# Fitting an antibody to an IS3 transposase

The surface this antibody covers is made of a positively charged N-terminal tail, neighbouring helices and a short loop between them. It belongs to an IS3 family transposase from Enterobacterales, and the sequence may represent just one domain.

Target: MSGKRYSEEFKEDAVRQVIADKLSVPATAAKLGITTHSLYSWIKKAGKGSSSSKPDAEISQLKKALERITDERDALKKAEAYFIARSE

Starting antibody Fv, with heavy-chain and light-chain variable domains: VH: QVQLVQSGAEVKKPGASVKVSCKGSGYTFGIGFMHWVRQAPGQRLEWIGEIMPKLRRKKYNQKFKGRVTLTVDISASTAYMELSSLRSEDTAVYYCARDDGEIPDQSTMDIWGQGTLVTVSS VL: DVVMTQSPLSLPVTPGEPASISCRSSQSLLDSDGDNLLNWYLQKPGQSPQLLIYGASNRFSGVPDRFSGSGSGTDFTLKISRVEAEDVGVYYCMQYTEDPDTFGQGTKVEIK

Structure prediction before any mutation:
């Protein structure tokens, strides 16, 4: 089944590697051949959609991981903007 | 600049195979997808299949199942499409097209190769 | 396979005038996230296709704002607000909700 470019199973596995295995987003994205932008987006969606079928402890874990990953993304964006400005 | 450069035109007899190469430059080749699309003279575009280069995960249009093989050589930044058991109706321009996965949950074939004419004649 | 039907198949236009191209799918292209999985491509004479619109309505980077896409579900439209000579070619819609990806027949836009 094609649908979007990535199956739901693939996206869930990518998110699990960051959340459960505590791997960094950049390292996981590089391993899977995807962009960090896509992986951050999928993790954000997983945190928002976690209320229906998952245990409360897992929902809490997802929300904490989403907060950590958002902070990491924001820090990396600040660093990238700094290096782009210096290279110009 | 991002570019996909394909191998040159091929003339083949029915029953033969052809392998078209597609070399990428100006971007990280292992990220996203590489698609293959063909166009017979005067006809619409027809999707052949796709490969995720890093994971080598493939999907094929069922119409070509058993006759098409998609491969990659990441160290050479090159994708390959091999089509076997050629027939006259396989005469077409074959394109590679990348999707770098930058837009989440969307398919964007944003950069295309120049096309490779494959002519199958007896 | 999802069948994509374009109309018109041939569209002669006067430069500076608007143009409108319809694309209809045999099934809904709307996914569970509310995204329409439809793209528009232009193939200029002698060239490879180029992406114009993704997700039914999003203009790809570098595409002039005279191009716009609209529609949802099964009925989609590409509009060119003021056709220029460089806009001639064949326009294709493409769906990617279900394997295989499929294209419309194409709409040939030409200057009359």
């Amino acid at each position: 089944m094609s649908g979007k470019r990535y199956s739901e199973e693939f996206k869930e596995d990518a998110v699990r590697q960051v959340i459960a295995d505590k791997l960094s987003v950049p390292a996981t994205a590089a391993k899977l051949g995807i962009t960090t932008h896509s992986l951050y987006s999928w993790i954000k969606k997983a945190g928002k959609g976690s209320s229906s079928s998952k245990p409360d402890a897992e929902i809490s874990q997802l929300k904490k991981a989403l907060e950590r990953i958002t902070d990491e993304r924001d820090a990396l964006k600040k660093a990238e903007a700094y290096f782009i400005a210096r290279s110009e | 600049q991002v570019q996909l450069v394909q191998s040159g035109a091929e003339v083949k007899k029915p029953g033969a195979s052809v392998k078209v190469s597609c070399k990428g430059s100006g971007y990280t080749f292992g990220i996203g997808f590489m698609h293959w699309v063909r166009q017979a003279p005067g006809q619409r575009l027809e999707w052949i299949g796709e490969i995720m280069p890093k994971l080598r995960r493939k999907k094929y249009n069922q119409k070509f199942k058993g006759r098409v093989t998609l491969t990659v050589d990441i160290s050479a930044s090159t994708a390959y499409m091999e089509l076997s058991s050629l027939r006259s109706e396989d005469t077409a321009v074959y394109y590679c097209a990348r999707d770098d996965g930058e837009i989440p949950d969307q398919s964007t074939m944003d950069i295309w190769g120049q096309g490779t004419l494959v002519t199958v004649s007896s | 396979d999802v069948v994509m039907t374009q109309s018109p198949l041939s569209l002669p236009v006067t430069p500076g005038e608007p143009a409108s191209i319809s694309c209809r799918s045999s099934q809904s292209l709307l996914d569970s996230d509310g995204d329409n999985l439809l793209n528009w491509y232009l193939q200029k004479p002698g060239q490879s296709p180029q992406l114009l619109i993704y997700g039914a309505s999003n203009r790809f980077s570098g595409v002039p704002d005279r191009f716009s896409g609209s529609g949802s579900g099964t009925d989609f439209t590409l509009k060119i607000s003021r056709v220029e000579a460089e806009d001639v070619g064949v326009y294709y819609c493409m769906q990617y909700t279900e394997d295989p990806d499929t294209f419309g027949q194409g709409t040939k836009v030409e200057i009359k």

All structures and outcomes here are computed rather than measured, so real binding may differ. Numbering runs sequentially along each chain and follows no antibody scheme. Each candidate is compared with the parent sequence, the best design up to that point.

## The heavy-chain rim and the target's tail

Assume heavy-chain G30→S/K54→Q is introduced. Is binding predicted to drop?

Result: No, it is predicted to rise, and this becomes the parent sequence. Position 30 only grazes target G33 either way. Q54 keeps the lysine's packing against target L32 and G33 but leaves target K31. Removing a positive charge beside that lysine may help, though neither substitution is tested alone.

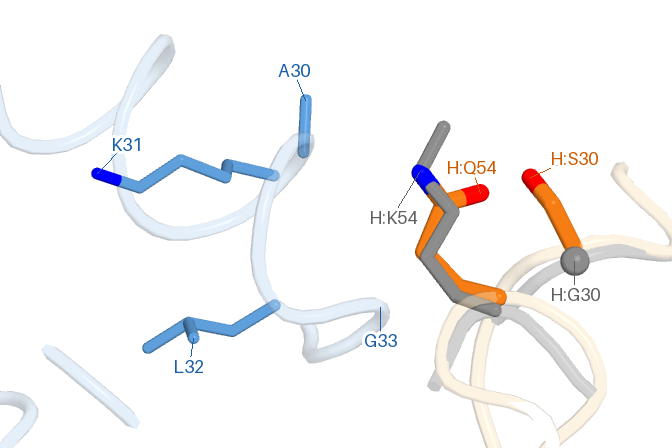
Heavy-chain G30→S/K54→Q beside target A30, K31, L32 and G33, with old side chains gray, new ones orange and target residues blue. In every panel, a dashed line is a polar contact in that particular model; the description keeps to bonds found in a majority of the models.

Does heavy-chain L55→Y with light-chain D31→N help or hurt predicted binding?

Result: It hurts, so the parent sequence stays. Tyrosine rests on target F10 and L32 as leucine does, while asparagine loses the aspartate's contact with target S2. Either the ring's bulk or the lost contact could be responsible.

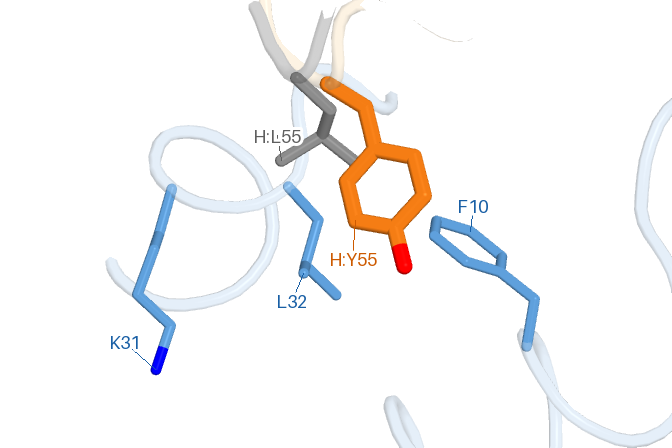
Heavy-chain L55→Y beside target F10, K31 and L32.

Would heavy-chain I31→T with light-chain D31→L/D99→Y hold the target more firmly?

Result: No, the predicted hold is about the same, and none is kept. Threonine retains target I34 but loses G33, and light-chain position 31 shifts from target S2 to K4. Position 99 trades a salt bridge with target K4 for packing against R5, so gains and losses may cancel.

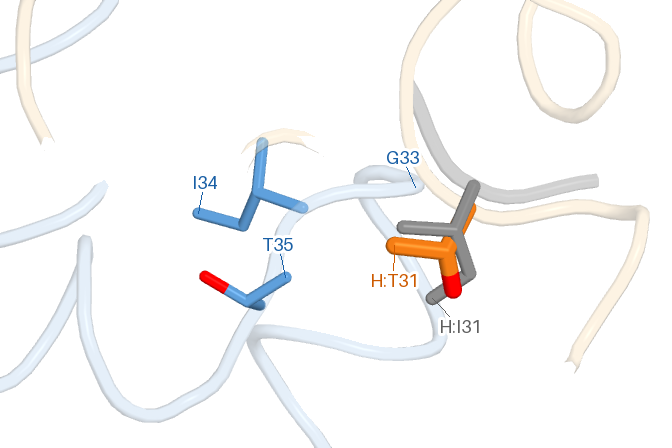
Heavy-chain I31→T beside target G33, I34 and T35.

How does heavy-chain I31→T/P53→V with light-chain D31→L affect affinity?

Result: No discernible effect is predicted, and the parent sequence stands. Threonine again meets target I34, and leucine target K4. Position 53 has no lasting target contact as proline or valine, which may explain its tolerance.

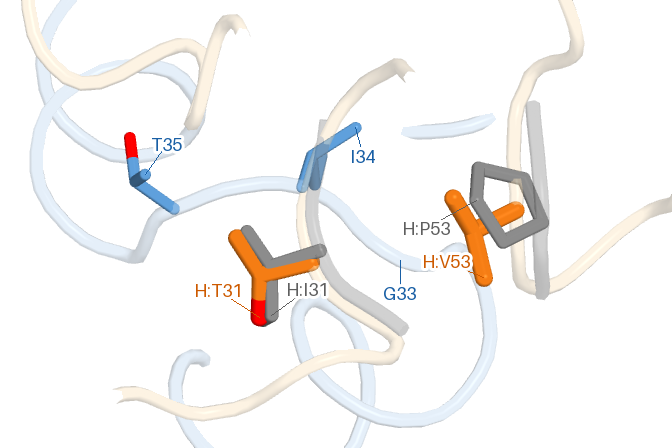
Heavy-chain I31→T/P53→V with target G33, I34 and T35.

Suppose only heavy-chain I31→T and light-chain D31→L are introduced. Is binding predicted to drop?

Result: No, it is predicted to stay level, and the pair is set aside. The same contacts recur, and light-chain L37 settles against target G3. By comparison, the extra substitution in each of the previous two candidates appears to contribute little.

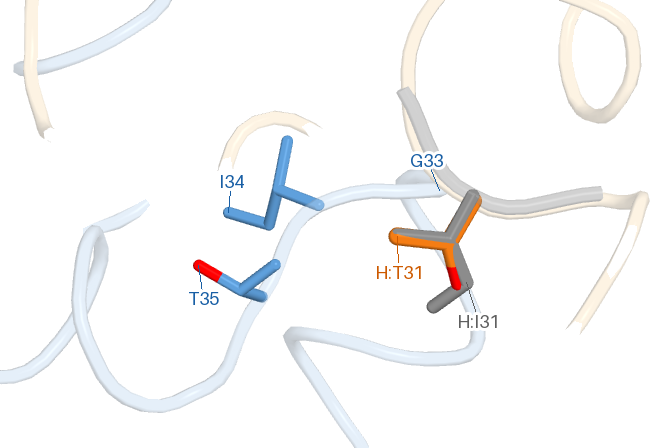
Heavy-chain I31→T next to target G33, I34 and T35.

Does heavy-chain K59→Y with light-chain D31→T help or hurt?

Result: It hurts predicted binding and is dropped. K59 hydrogen-bonds to the backbone of target K4, despite their like charges, whereas tyrosine lies against target M1. Threonine moves from target S2 to K4 much as the tolerated leucine does, making the lost hydrogen bond the likelier cause.

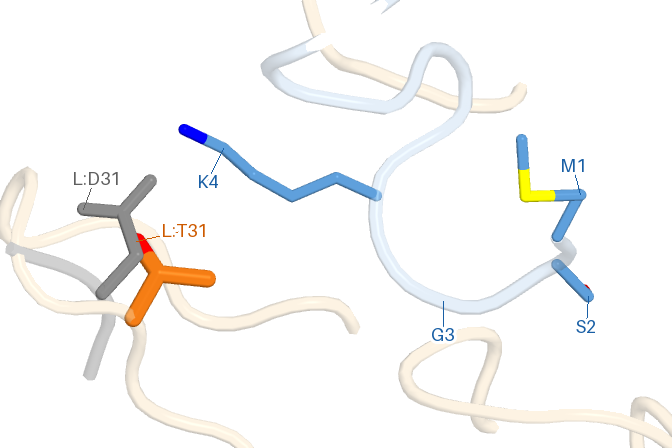
Light-chain D31→T beside target M1, S2, G3 and K4.

Would light-chain L37→F/Y96→F give a firmer hold?

Result: No, the modelled hold is about as firm, and the parent sequence stays. F37 lies against target S2 and G3, where leucine only brushes G3 and K4. Position 96 meets target K4 with or without its hydroxyl, suggesting that group is dispensable.

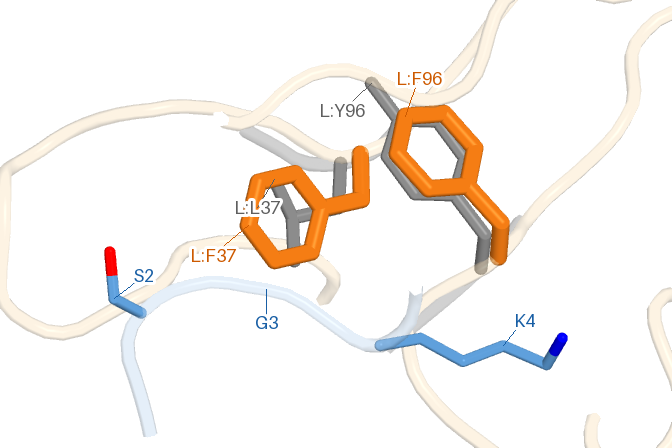
Light-chain L37→F/Y96→F beside target S2, G3 and K4.

## CDR-H3 and the helix it faces

What does heavy-chain I31→Y/E102→Y/P104→E do to affinity?

Result: Predicted affinity falls sharply, and the candidate is discarded. In the parent sequence, I31 covers target G33 and I34, E102 skims target T35 and H37, and P104 sits against target H37, S38 and S41. The candidate cannot be placed reliably, so its contacts are unknown. Replacing a rigid proline with a charged side chain against the helix is one plausible cause.

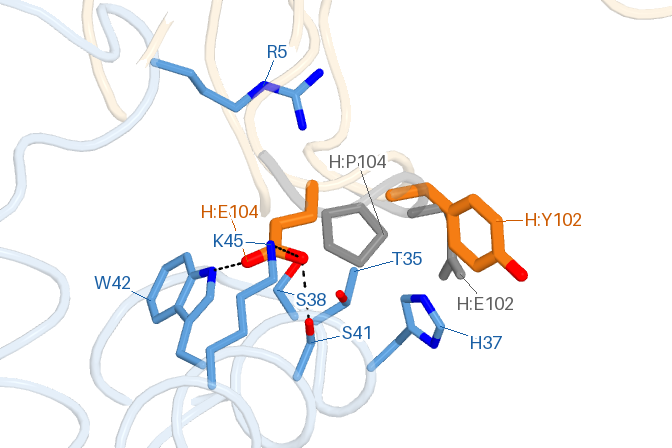
Heavy-chain E102→Y/P104→E with target R5, T35, H37, S38, S41, W42 and K45.

Assume heavy-chain I103→N and light-chain D31→L are introduced. Is binding predicted to drop?

Result: No, it is predicted to hold steady, and neither is kept. Position 103 loses its backbone hydrogen bond to target R5 and only grazes S38. Light-chain packing, L31 on target K4 and L37 on target G3, may compensate.

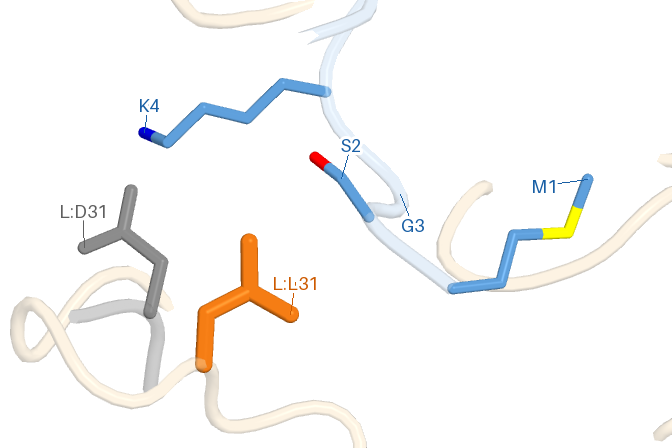
Light-chain D31→L beside target M1, S2, G3 and K4.

Does heavy-chain I31→T/I103→P help or hurt?

Result: It helps predicted binding, and both enter the parent sequence. T31 keeps target I34, and P103 preserves the backbone hydrogen bond to target R5. Neighbouring heavy-chain E102 gains hydrogen bonds to target T35 and H37, while heavy-chain G101 loses its bond to T35. Since I31→T appears earlier in neutral candidates, the likelier explanation is that proline stiffens the loop in a useful shape.

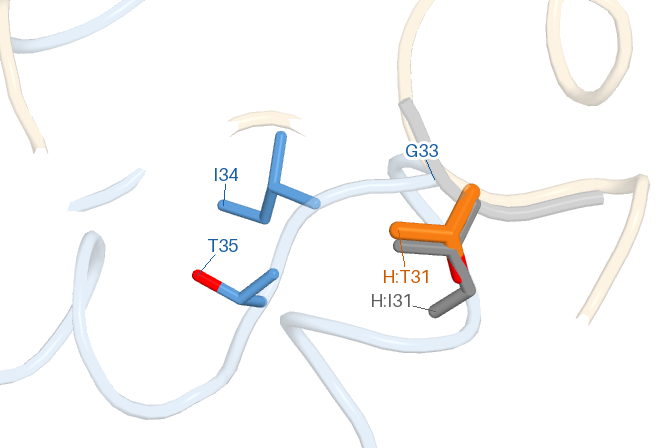
Heavy-chain I31→T with target G33, I34 and T35.

## Around target R5

Would heavy-chain F33→V/M52→V/D99→S grip more firmly?

Result: No, the predicted grip is far weaker, and the candidate is dropped. In the parent sequence, F33 lies against target R5 and Y6, M52 meets Y6, and D99 forms a salt bridge with R5. No dependable arrangement emerges for the candidate, but its smaller side chains probably sacrifice both packing and charge pairing.

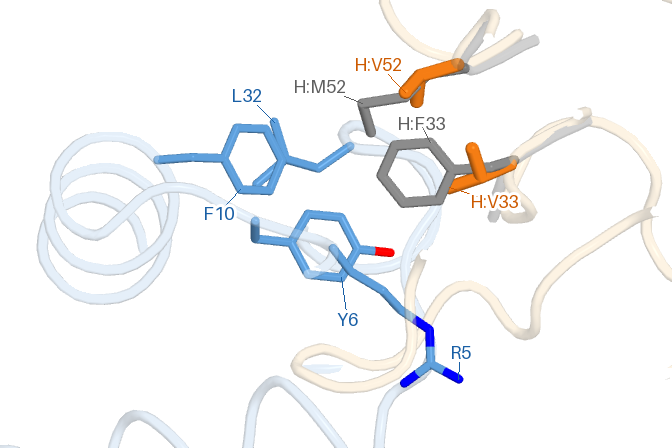
Heavy-chain F33→V/M52→V, overlaid on the parent's pose, with target R5, Y6, F10 and L32.

How does heavy-chain F33→I/P103→D/S107→Y affect affinity?

Result: Computed affinity decreases greatly, so the parent sequence stands. All three original residues touch target R5, S107 only lightly. The candidate's placement is uncertain, so the lost ring, a looser loop and crowding by tyrosine all remain possible causes.

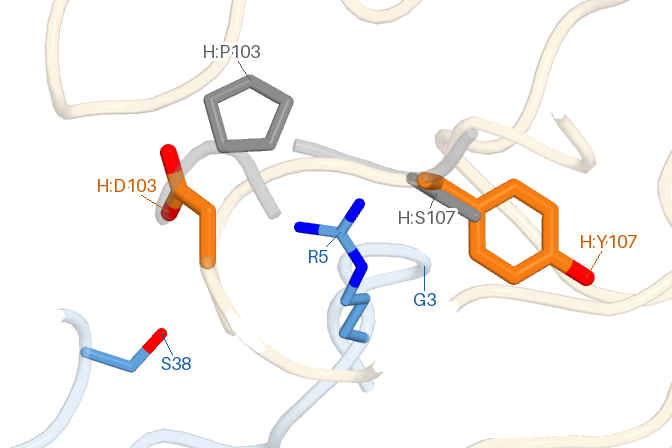
Heavy-chain P103→D/S107→Y, overlaid on the parent's pose, with target G3, R5 and S38.

Suppose heavy-chain H35→D/P53→V and light-chain D99→Y are introduced. Is binding predicted to drop?

Result: No, it is predicted to rise, and all three join the parent sequence. None of the replaced residues has a steady target contact in the outgoing parent. Now D35 forms a salt bridge with target R5 and Y99 rests on target M1, while V53 stays out of contact. Light-chain Y96 also gains a backbone hydrogen bond with target G3. The added charge pairing is an attractive explanation, but no candidate isolates it.

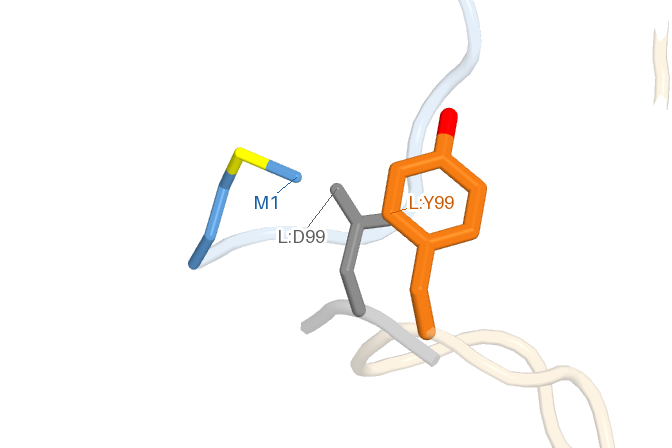
Light-chain D99→Y beside target M1.

## Across the tail and the target's short loop

Does heavy-chain E102→S with light-chain L37→W/T97→H help or hurt?

Result: It hurts predicted binding badly and is discarded. Serine loses the glutamate's hydrogen bonds to target T35, H37 and S38. Tryptophan adds target G3 to leucine's contact with K4, but light-chain positions 96 and 97 lose their backbone bonds to G3. Light-chain D31 and D33 also lose their salt bridges with target K4, although light-chain D101 gains one. Disruption on either chain could explain the fall.

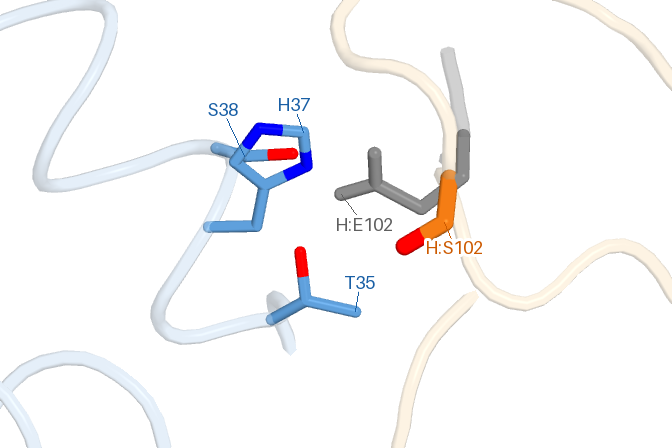
Heavy-chain E102→S beside target T35, H37 and S38.

Would heavy-chain F33→A/D99→M hold on more firmly?

Result: No, the expected hold is much weaker, and neither is kept. Alanine loses the ring's contacts with target R5 and Y6. Methionine still touches R5 but cannot form the aspartate's salt bridge, suggesting that the site needs the ring, the charge or both.

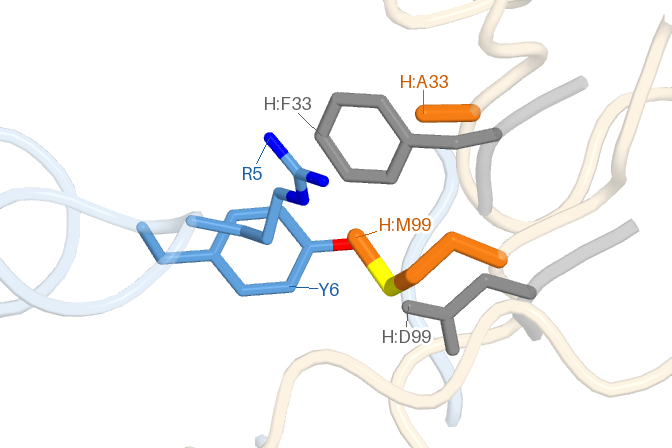
Heavy-chain F33→A/D99→M beside target R5 and Y6.

What does heavy-chain T31→L/L55→W do to affinity?

Result: Predicted affinity decreases steeply, and the parent sequence stays. Position 31 extends from target I34 to T35 as well. Tryptophan keeps target F10 and adds packing and a hydrogen bond at target L32. Light-chain Y96 loses its backbone bond to target G3, but the contacts, mostly gains, do not explain so large a fall.

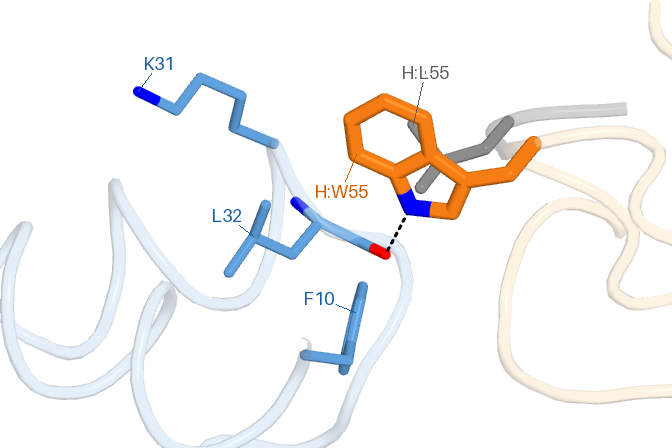
Heavy-chain L55→W beside target F10, K31 and L32.

## The whole interface

The best design carries heavy-chain G30→S/I31→T/H35→D/P53→V/K54→Q/I103→P and light-chain D99→Y. It is predicted to bind far better than the starting antibody, and its interface is modelled with confidence.

Final sequence: VH: QVQLVQSGAEVKKPGASVKVSCKGSGYTFSTGFMDWVRQAPGQRLEWIGEIMVQLRRKKYNQKFKGRVTLTVDISASTAYMELSSLRSEDTAVYYCARDDGEPPDQSTMDIWGQGTLVTVSS VL: DVVMTQSPLSLPVTPGEPASISCRSSQSLLDSDGDNLLNWYLQKPGQSPQLLIYGASNRFSGVPDRFSGSGSGTDFTLKISRVEAEDVGVYYCMQYTEYPDTFGQGTKVEIK

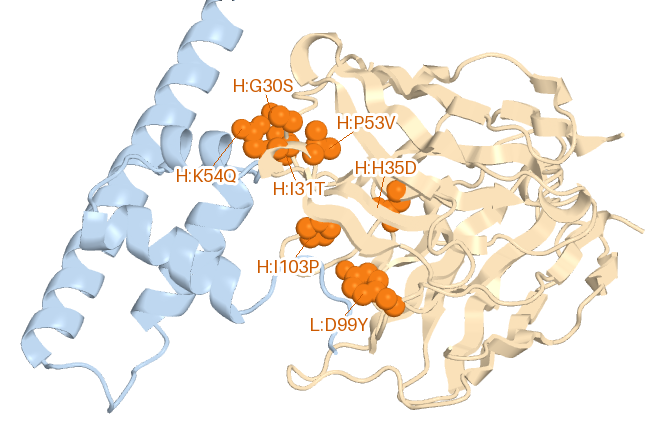
The final complex, with the target pale blue, the binder pale orange and side chains that differ from the start as orange spheres.

## What this target wants

The predictions favor acidic side chains around the basic tail. Heavy-chain D35, E50 and D99 pair with target R5, while heavy-chain F33 and M52 supply aromatic and hydrophobic packing around target Y6. Light-chain D31, D33 and D35 pair with target K4, although leucine is tolerated at position 31 in an earlier parent. The backbone of light-chain Y96 and T97 holds target G3.

Along the helix, they favor heavy-chain prolines at 103 and 104, a glutamate at 102 that reaches target T35, H37 and S38, and an aspartate at 105 facing target K11 and K45. At the heavy-chain rim, they favor modest side chains: threonine or isoleucine at 31, neutral glutamine at 54 and leucine at 55.

The things to avoid are inferred from combined substitutions: shrinking heavy-chain F33, removing the acid at heavy-chain 99 or 102, placing large rings at heavy-chain 55 or 59, and disturbing the backbone bonds to target G3. Extra contact alone does not ensure better predicted binding.